The target is a KH domain-containing protein from Candidatus Aenigmatarchaeota archaeon, and the sequence shown may be one domain of it.

Target sequence: MRVFDKGMLHLISIFELVTGVAPMDCIDEPEKTYFVVDKKKMGAVLANKGKKIKTLENHIRKRVVIFSYQESVEEFLKEAISDTIKLKEAEDKSLKIFVSAHDSKKVKGDGDAIKSFLGRLYNVEDVVFRR

Starting antibody Fv, with VH and VL each numbered sequentially from its first residue: VH: EVQLQQSGPELVKPGASVKISCKASGYTFTYQIINWMKQSPEKSLEWIGEIILDLGLTTDNQKFKAKATLTVDKSSSTAYMQLKSLTSEDSAVYYCARLLDGYWGQGTSVTVSS VL: DIVLTQSPASLAVSLGQRATISCRASESPPRGSINFEQWYQQKPGQPPKVLIYAASKLASGVPARFSGSGSGTDFSLNIHPVEEDDIAMYFCQQLVGFLTTFGGGTKLEIK

Predicted complex (target, then binder):
């Protein structure tokens, strides 16, 4: 079950007011706030070259990162990271996500949030990034 | 401590307008969402809408869209609700609140009488 | 539109006994939506005071004899043991997306 503190619920409300779209999940970090949005709603959220998201960023004084909710873990990861990722389930049941050197910077910045959303939205708990 | 201070009681004639204020102080965030509610004697609480103090963006209950207008003065951290074309059906106590935080204003009584 | 049906509308309970107030939503929240349930106490001439937030979490300064359970379509407030100070109106509230709905209220009295 997803747990929301008052701060996250407040951010969710602001997101909805600014974009007109209810997000599916939110994770707030010191430097960034992450939202997950239904793939069918991504066009509305990002319309006009992301003007609504820039308004939100200016208001909360923090970067905003939007992930698209997908029907599968692989699709989610490809949208969140890159089409070049490779997935492998290890013997210990952990999910290993192999990323290119090109994509390593994105994983360094967003990896913890991505792992958390995999647990919260897809029930995937043991996630490890590899090169 | 967060406080929401509302303007005082209003006694008005049918057809008039009234503007209720809600001044926010004691911030816990750089941005605040103020909700407005109506409570009439024969009815429960009704949600009128909400406004972001910094942006002036609103979400309105469609039932109240023609009746109520929500605005803000950013410089004084004050939200306003204007009720127009008043009838006896509009006689109620009106509250502003930060619903997620549980902070409520003291209420503003509006009485519409001829 | 979601309607919250609160029952009973009026409840008379002996001191020291249990009071249970129920709230039912007319629709389940959409799958994957974020929702938020609260319970309020309101005494005459005062604004509502939050008792329970997030369906079951006790608000600061509220006695432990208040508890909440359930979520989504069915949630309830429990008061045990009922004390004289508990004479008041009680309201449920649900937030789904950016829309807020209140229940019709329950008057609690001591018999």
């Amino acid at each position: 079950m997803r747990v929301f503190d008052k701060g996250m619920l407040h951010l969710i409300s602001i997101f909805e007011l600014v974009t007109g779209v209810a997000p599916m999940d939110c994770i707030d970090e010191p430097e960034k706030t992450y939202f997950v949005v239904d793939k069918k709603k991504m066009g509305a959220v990002l319309a006009n070259k992301g003007k609504k998201i820039k308004t939100l960023e200016n208001h909360i004084r923090k970067r905003v990162v939007i992930f698209s909710y997908q029907e599968s873990v692989e699709e989610f990861l490809k949208e969140a990271i890159s089409d070049t990722i490779k997935l492998k389930e290890a013997e210990d049941k952990s999910l290993k996500i192999f990323v290119s050197a090109h994509d390593s910077k994105k994983v360094k910045g967003d990896g913890d949030a991505i792992k958390s959303f995999l647990g919260r939205l897809y029930n995937v708990e043991d996630v490890v990034f590899r090169r | 401590e967060v406080q929401l201070q509302q303007s005082g009681p209003e006694l008005v004639k049918p057809g008039a307008s009234v503007k209720i204020s809600c001044k926010a102080s004691g911030y816990t965030f750089t941005y605040q969402i103020i909700n407005w509610m109506k409570q009439s004697p024969e009815k429960s609480l009704e949600w009128i809408g909400e406004i972001i103090l910094d942006l002036g963006l609103t979400t309105d209950n469609q039932k109240f869209k023609a009746k109520a207008t929500l605005t803000v003065d950013k410089s004084s951290s004050t939200a306003y609700m204007q009720l127009k074309s008043l009838t006896s059906e509009d006689s109620a106590v009106y509250y502003c609140a930060r619903l997620l935080d549980g902070y409520w204003g003291q209420g503003t009584s509006v009485t519409v009488s001829s | 539109d979601i309607v919250l049906t609160q029952s009973p509308a009026s409840l008379a309970v002996s001191l020291g006994q249990r009071a249970t107030i129920s709230c039912r939503a007319s629709e389940s929240p959409p799958r994957g939506s974020i929702n938020f349930e609260q319970w309020y106490q309101q005494k005459p001439g005062q604004p509502p005071k939050v008792l329970i937030y997030a369906a079951s979490k006790l608000a600061s300064g509220v006695p432990a004899r208040f508890s909440g359970s359930g979520s989504g379509t069915d949630f309830s407030l429990n008061i045990h043991p009922v004390e004289e100070d508990d004479i008041a109106m009680y309201f449920c509230q649900q937030l789904v997306g950016f829309l807020t709905t209140f229940g019709g209220g329950t008057k609690l009295e001591i018999k």

The structures were modelled and every effect on binding was inferred from those models, so each outcome below is a prediction and not a measurement.

The first round combined two VL substitutions, F36Y in CDR-L1 and Y53I in the framework. The affinity of the F36Y/Y53I variant for the target was estimated to be lower than that of the baseline, which here was the starting design, and neither change was kept. In the baseline, VL F36 packed against target L9 and VL Y53 against target K6. With both residues replaced, neither new side chain could be placed with confidence. Tyrosine keeps the aromatic ring of phenylalanine but adds a polar hydroxyl, which may have suited the greasy L9 poorly; the share of the loss due to Y53I is unknown.

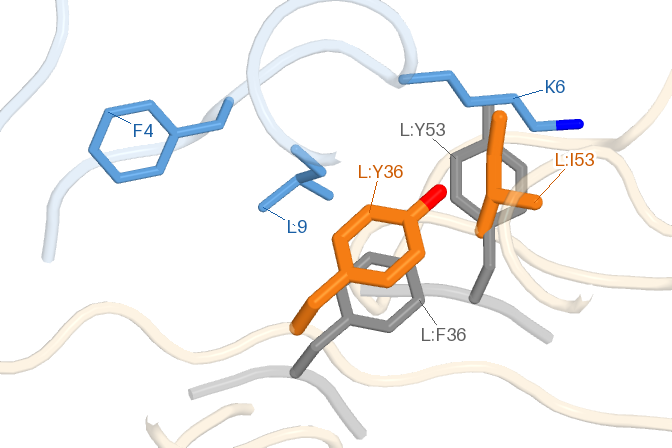
Close-up of VL F36Y and Y53I, with the old side chains in gray, the new ones in orange and target residues F4, K6 and L9 in blue. Each close-up shows one of several predicted models, with close polar atoms joined by dashes; a bond that most other predictions lack is treated as absent in the text.

The second round paired VH L57R, in CDR-H2, with VL F36G, in CDR-L1. When introduced into this binder, L57R and F36G together were predicted to impair binding to the target, and the baseline stayed as it was. VH L57 had packed on target V18, and VL F36 on target L9. The model gave no reliable placement for either replacement. A plausible reason is that both substitutions removed hydrophobic side chains from hydrophobic neighbors, one in favor of a positive charge and the other in favor of no side chain at all.

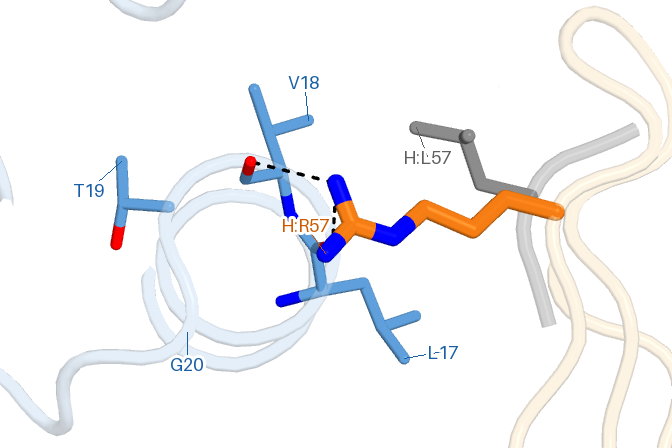
Close-up of VH L57R with target residues L17, V18, T19 and G20.

The third round joined VH I33F, in CDR-H1, to VL F36M, in CDR-L1. For the I33F/F36M variant, the predicted binding affinity declined, and the starting design remained the baseline. VH I33 had sat against target S13, I14 and L17, while VL F36 again covered L9. Neither phenylalanine at VH 33 nor methionine at VL 36 was positioned confidently. Both newcomers are hydrophobic, so loss of greasy character is not an obvious explanation; the larger phenylalanine may have fitted poorly where isoleucine had been, but the round did not separate the two effects.

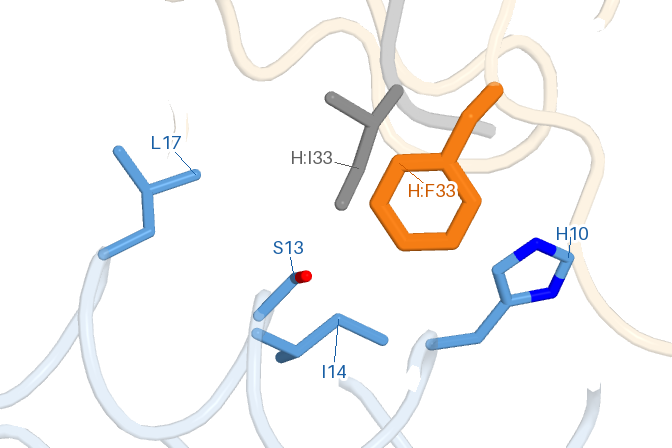
Close-up of VH I33F with target residues H10, S13, I14 and L17.

The fourth round tested VH E50Y, in CDR-H2, together with a return of VL F36Y. Probably, E50Y and F36Y left the binder binding the target less tightly, and neither was carried forward. VH E50 had packed on target L17 through its side chain, despite its charge, and VL F36 had packed on L9. Both contacts became uncertain in the new model. F36Y had now appeared in two losing pairs, which made it suspect without proving it responsible, and the contacts did not show what E50Y contributed.

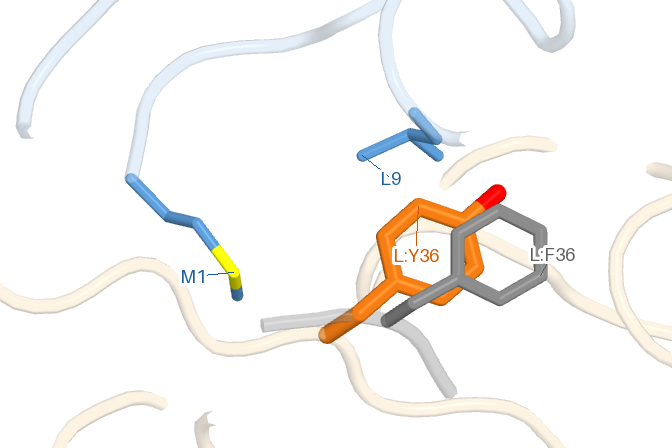
Close-up of VL F36Y with target residues M1 and L9.

The fifth round changed VH D101Y, in CDR-H3, and VL I34Y, in CDR-L1. For the D101Y/I34Y variant, the predicted strength of binding shrank, and the baseline was again retained. VH D101 had made only marginal contact with target K6. VL I34 was far more engaged, packing on target F4, I12, P23 and M24. After the substitutions, neither tyrosine had a dependable position. The likelier problem was at VL 34, where a bulkier, partly polar side chain replaced isoleucine among mostly hydrophobic neighbors, although D101Y also removed a negative charge near a lysine.

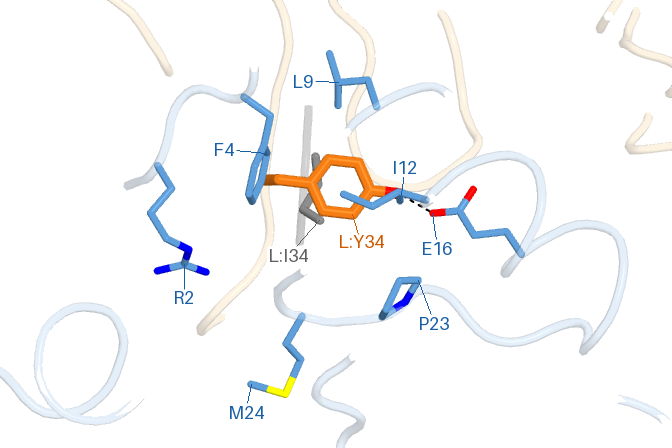
Close-up of VL I34Y with target residues R2, F4, L9, I12, E16, P23 and M24.

The sixth round placed two leucines in VL: F36L in CDR-L1 and G97L in CDR-L3. In this model, F36L and G97L appeared to leave the binder no better or worse at binding the target, and the baseline was not updated. Leucine at VL 36 preserved the packing on target L9. At VL 97, glycine had only brushed target E16, whereas leucine packed on I12, S13 and E16. The added contacts therefore brought no predicted net gain, and the contacts alone do not explain why. The result does suggest that VL 36 can do without an aromatic ring if a hydrophobic side chain still covers L9.

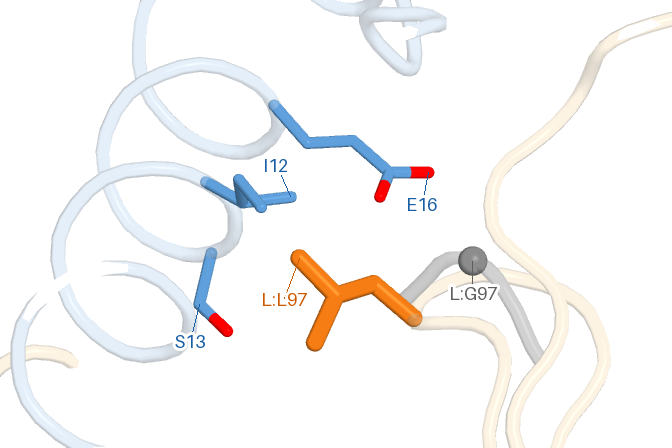
Close-up of VL G97L with target residues I12, S13 and E16.

The seventh round combined VH Y31K, in CDR-H1, with VH T59M, in CDR-H2. The affinity of the Y31K/T59M variant for the target was estimated to be higher than that of the baseline, and both substitutions were carried forward. VH Y31 had packed broadly on target H10, L11, I14, H59 and I60, while K31 made only light contact with H10 and H59. VH T59 had scarcely met target L17, but M59 packed on L17 and G20. Methionine's longer, hydrophobic side chain may have helped by covering L17, though the pair was not tested apart and the gain came despite the contacts lost at VH 31.

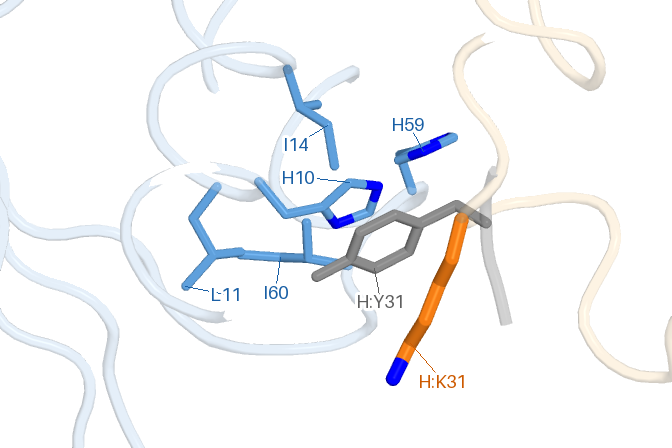
Close-up of VH Y31K with target residues H10, L11, I14, H59 and I60.

The eighth round, built on that new baseline, paired VH L55S, in CDR-H2, with VL G32R, in CDR-L1. When introduced into this binder, L55S and G32R were predicted to impair binding to the target by a large margin, and both were dropped. VH L55 had packed on target T55 and H59, and VL G32 had lain at the edge of R2 and M24. Neither replacement was modelled in a trustworthy position. Arginine brought a positive charge close to the target's own R2, so repulsion may have contributed, but the smaller, polar serine was an equally open suspect.

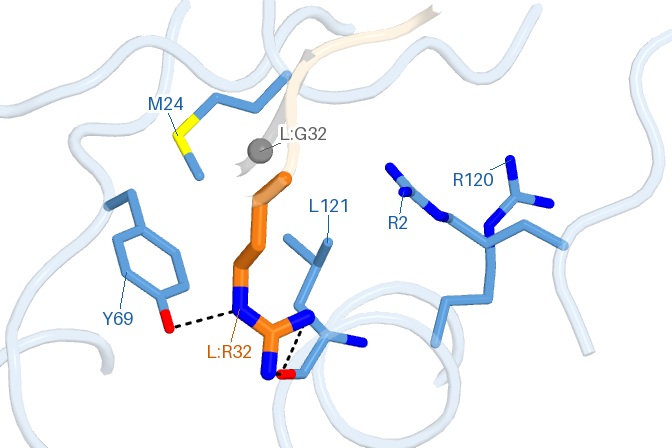
Close-up of VL G32R with target residues R2, M24, Y69, R120 and L121.

The ninth round brought back VH I33F, in CDR-H1, alongside VH M59T, in CDR-H2, which restored the starting residue at that position. For the I33F/M59T variant, the predicted binding affinity declined sharply, and the baseline kept I33 and M59. VH I33 had been packing on target H10, S13, I14 and L17, and M59 on L17 and G20. The model could not settle either new side chain. Threonine is shorter and more polar than methionine, which may have weakened the cover over L17, while I33F had now featured in two losing pairs.

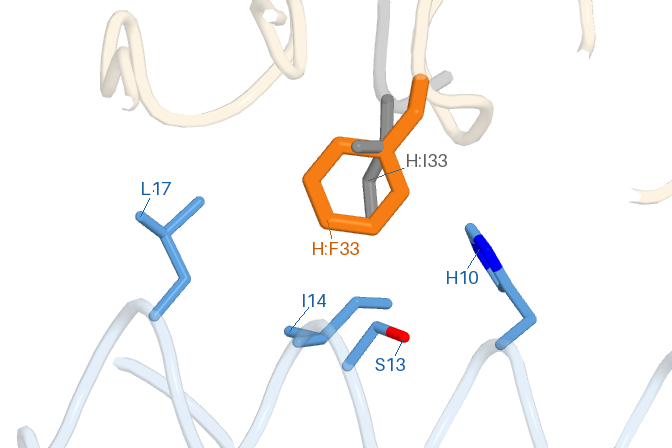
Close-up of VH I33F with target residues H10, S13, I14 and L17.

The tenth round put tyrosine back at VH 31 with K31Y, in CDR-H1, and added VH D54E, in CDR-H2. Probably, K31Y and D54E left the binder binding the target far less tightly, and neither was adopted. VH K31 had touched target H10 and H59 only lightly, while D54 had both packed on H59 and hydrogen-bonded to it. Both interactions lost their confident placement. The small footprint of K31 did not explain so large a loss, and this round alone could not assign it to either substitution.

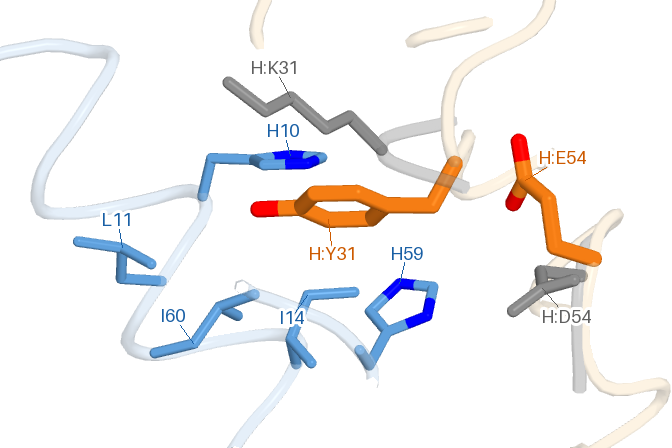
Close-up of VH K31Y and D54E with target residues H10, L11, I14, H59 and I60.

The eleventh round paired VH I52L, in CDR-H2, with VL A59E, in CDR-L2. For the I52L/A59E variant, the predicted strength of binding grew, and both changes entered the baseline. VH I52 had packed on target I14 and L17; L52 packed on I14 and H59 instead. VL A59 had no steady contact with the target, whereas E59 formed a salt bridge with K6. That pairing of opposite charges offers a plain reason for the gain, although I52L may have shared in it. Elsewhere, VH L57 now packed on target L17, while VH E50 came near target E16, an unfavorable meeting of two negative charges.

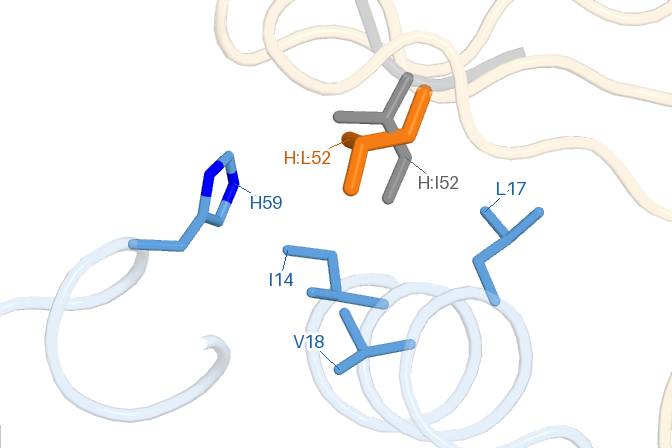
Close-up of VH I52L with target residues I14, L17, V18 and H59.

The twelfth round tested VH L52W, in CDR-H2, with VL S33D, in CDR-L1. In this model, L52W and S33D appeared to leave the binder worse at binding the target, and the baseline was unchanged. Tryptophan extended the packing at VH 52 from target I14 and H59 to I14, L17, V18 and H59. At VL 33, serine had made a hydrogen bond to R2 through its backbone, but aspartate only skimmed that residue. The lost hydrogen bond may have outweighed the broader packing, and aspartate's negative charge gained no salt bridge to the arginine.

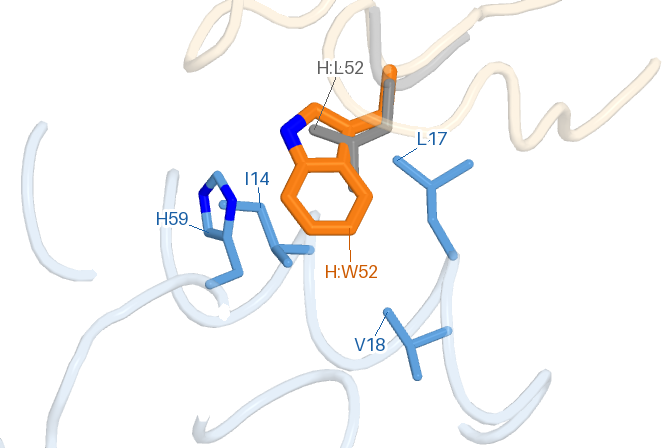
Close-up of VH L52W with target residues I14, L17, V18 and H59.

The thirteenth round reintroduced VH D54E, in CDR-H2, this time with VL F98G, in CDR-L3. The affinity of the D54E/F98G variant for the target was estimated to be higher than that of the baseline, and both substitutions were kept. VH E54 retained the hydrogen bond to target H59 and also packed on it, as its longer side chain might allow. VL F98 had hardly met target E16, while G98 formed a backbone hydrogen bond to it. The close approach of VH E50 to E16 also disappeared. D54E was thus compatible with a gain here, which shifted suspicion for the tenth round toward K31Y, though the different backgrounds and partners leave doubt.

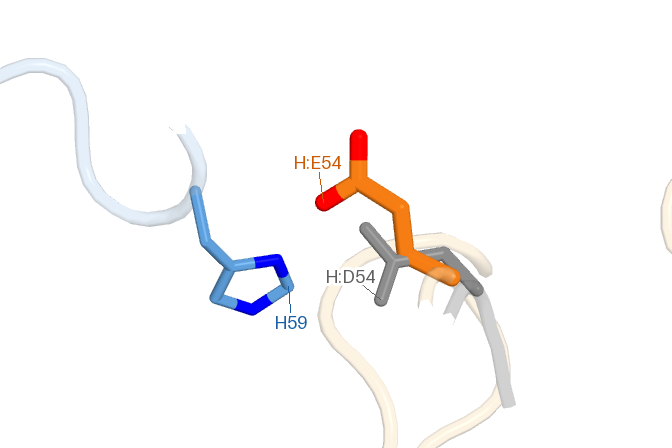
Close-up of VH D54E with target residue H59.

The fourteenth round combined VH L53P, in CDR-H2, with VL I34V, in CDR-L1. When introduced into this binder, L53P and I34V were predicted to improve binding to the target, and both joined the baseline. Neither leucine nor proline at VH 53 held a steady target contact. At VL 34, the slightly smaller valine kept the packing on target F4, I12 and M24 but gave up P23. VH L55 gained packing on T55, while the backbone hydrogen bond from VL G98 to E16 was lost. These mixed changes did not clearly account for the improvement.

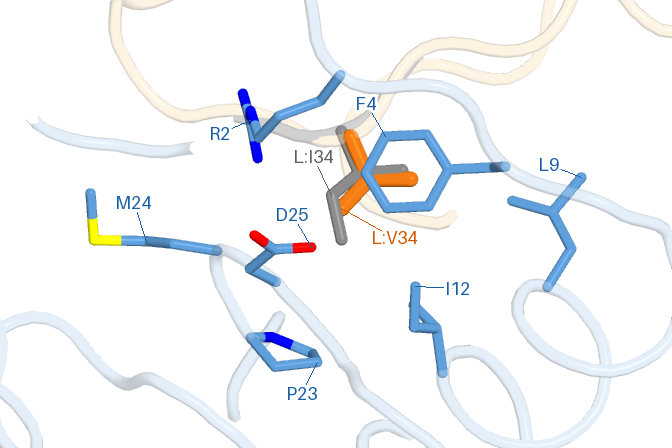
Close-up of VL I34V with target residues R2, F4, L9, I12, P23, M24 and D25.

The fifteenth round paired VH L52H, in CDR-H2, with VL N35V, in CDR-L1. For the L52H/N35V variant, the predicted binding affinity declined, and neither substitution was accepted. Histidine still packed on target I14 and H59 and added a hydrogen bond to H59. VL 35 grazed F4 with either residue. However, VH E50 no longer packed on L17, nor VH L55 on T55, and losing those neighboring contacts may have cost more than the new hydrogen bond returned.

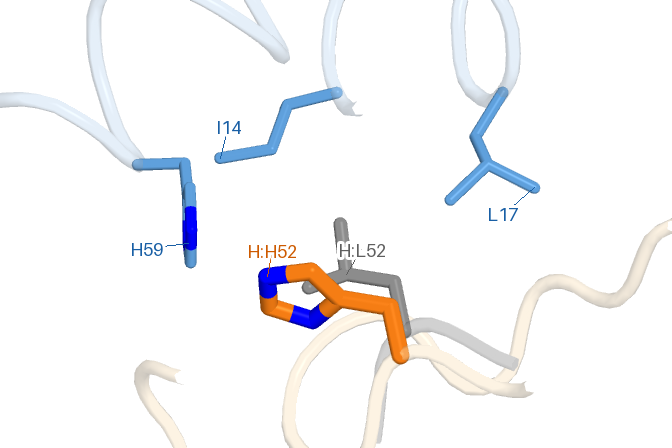
Close-up of VH L52H with target residues I14, L17 and H59.

The best design overall was therefore the product of the fourteenth round, predicted to bind far better than the starting antibody. It carried VH Y31K, I52L, L53P, D54E and T59M, and VL I34V, A59E and F98G.

Sequence of the best design: VH: EVQLQQSGPELVKPGASVKISCKASGYTFTKQIINWMKQSPEKSLEWIGEILPELGLTMDNQKFKAKATLTVDKSSSTAYMQLKSLTSEDSAVYYCARLLDGYWGQGTSVTVSS VL: DIVLTQSPASLAVSLGQRATISCRASESPPRGSVNFEQWYQQKPGQPPKVLIYAASKLESGVPARFSGSGSGTDFSLNIHPVEEDDIAMYFCQQLVGGLTTFGGGTKLEIK

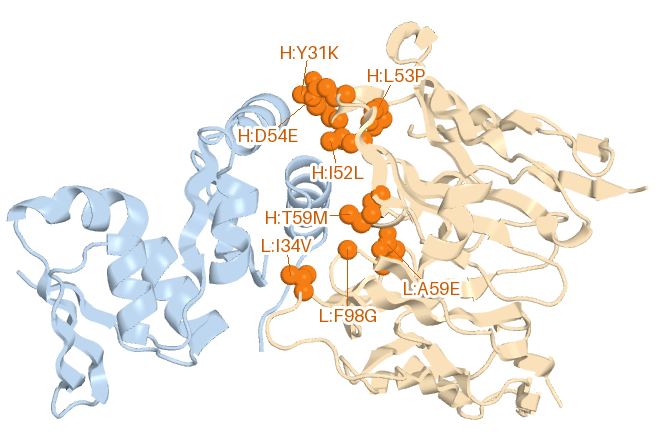
The whole complex, with the target in pale blue, the binder in pale orange and the side chains that differ from the start as orange spheres.

Taken together, the predictions favored a hydrophobic VH surface over target I14, L17 and V18. Isoleucine at VH 33 and leucine at VH 57 served there, and VH 59 favored methionine over threonine. Phenylalanine at VH 33 and arginine at VH 57 are best avoided, with the caution that each was tested only alongside another change. VH 52 favored leucine; tryptophan and histidine both fell in losing pairs despite keeping or adding contacts, so more contact was no guarantee of a gain.

Around target H59, the predictions favored glutamate at VH 54, which hydrogen-bonded to and packed on the histidine, and leucine at VH 55, which packed on nearby T55. Lysine was favored over tyrosine at VH 31, where the best model showed a backbone hydrogen bond to H10 and a side-chain hydrogen bond to the backbone of H59.

On the VL side, target F4, I12 and M24 called for a compact hydrophobic residue at position 34, with valine favored and tyrosine disfavored. Target L9 suited phenylalanine at position 36, with leucine apparently tolerated; tyrosine, glycine and methionine appeared only in losing pairs. Near target K6, a negative charge at VL 59 was well matched, and tyrosine at VL 53 is worth keeping. Near target R2, the backbone hydrogen bonds of VL G32 and S33 are worth preserving, and an added positive charge is best avoided.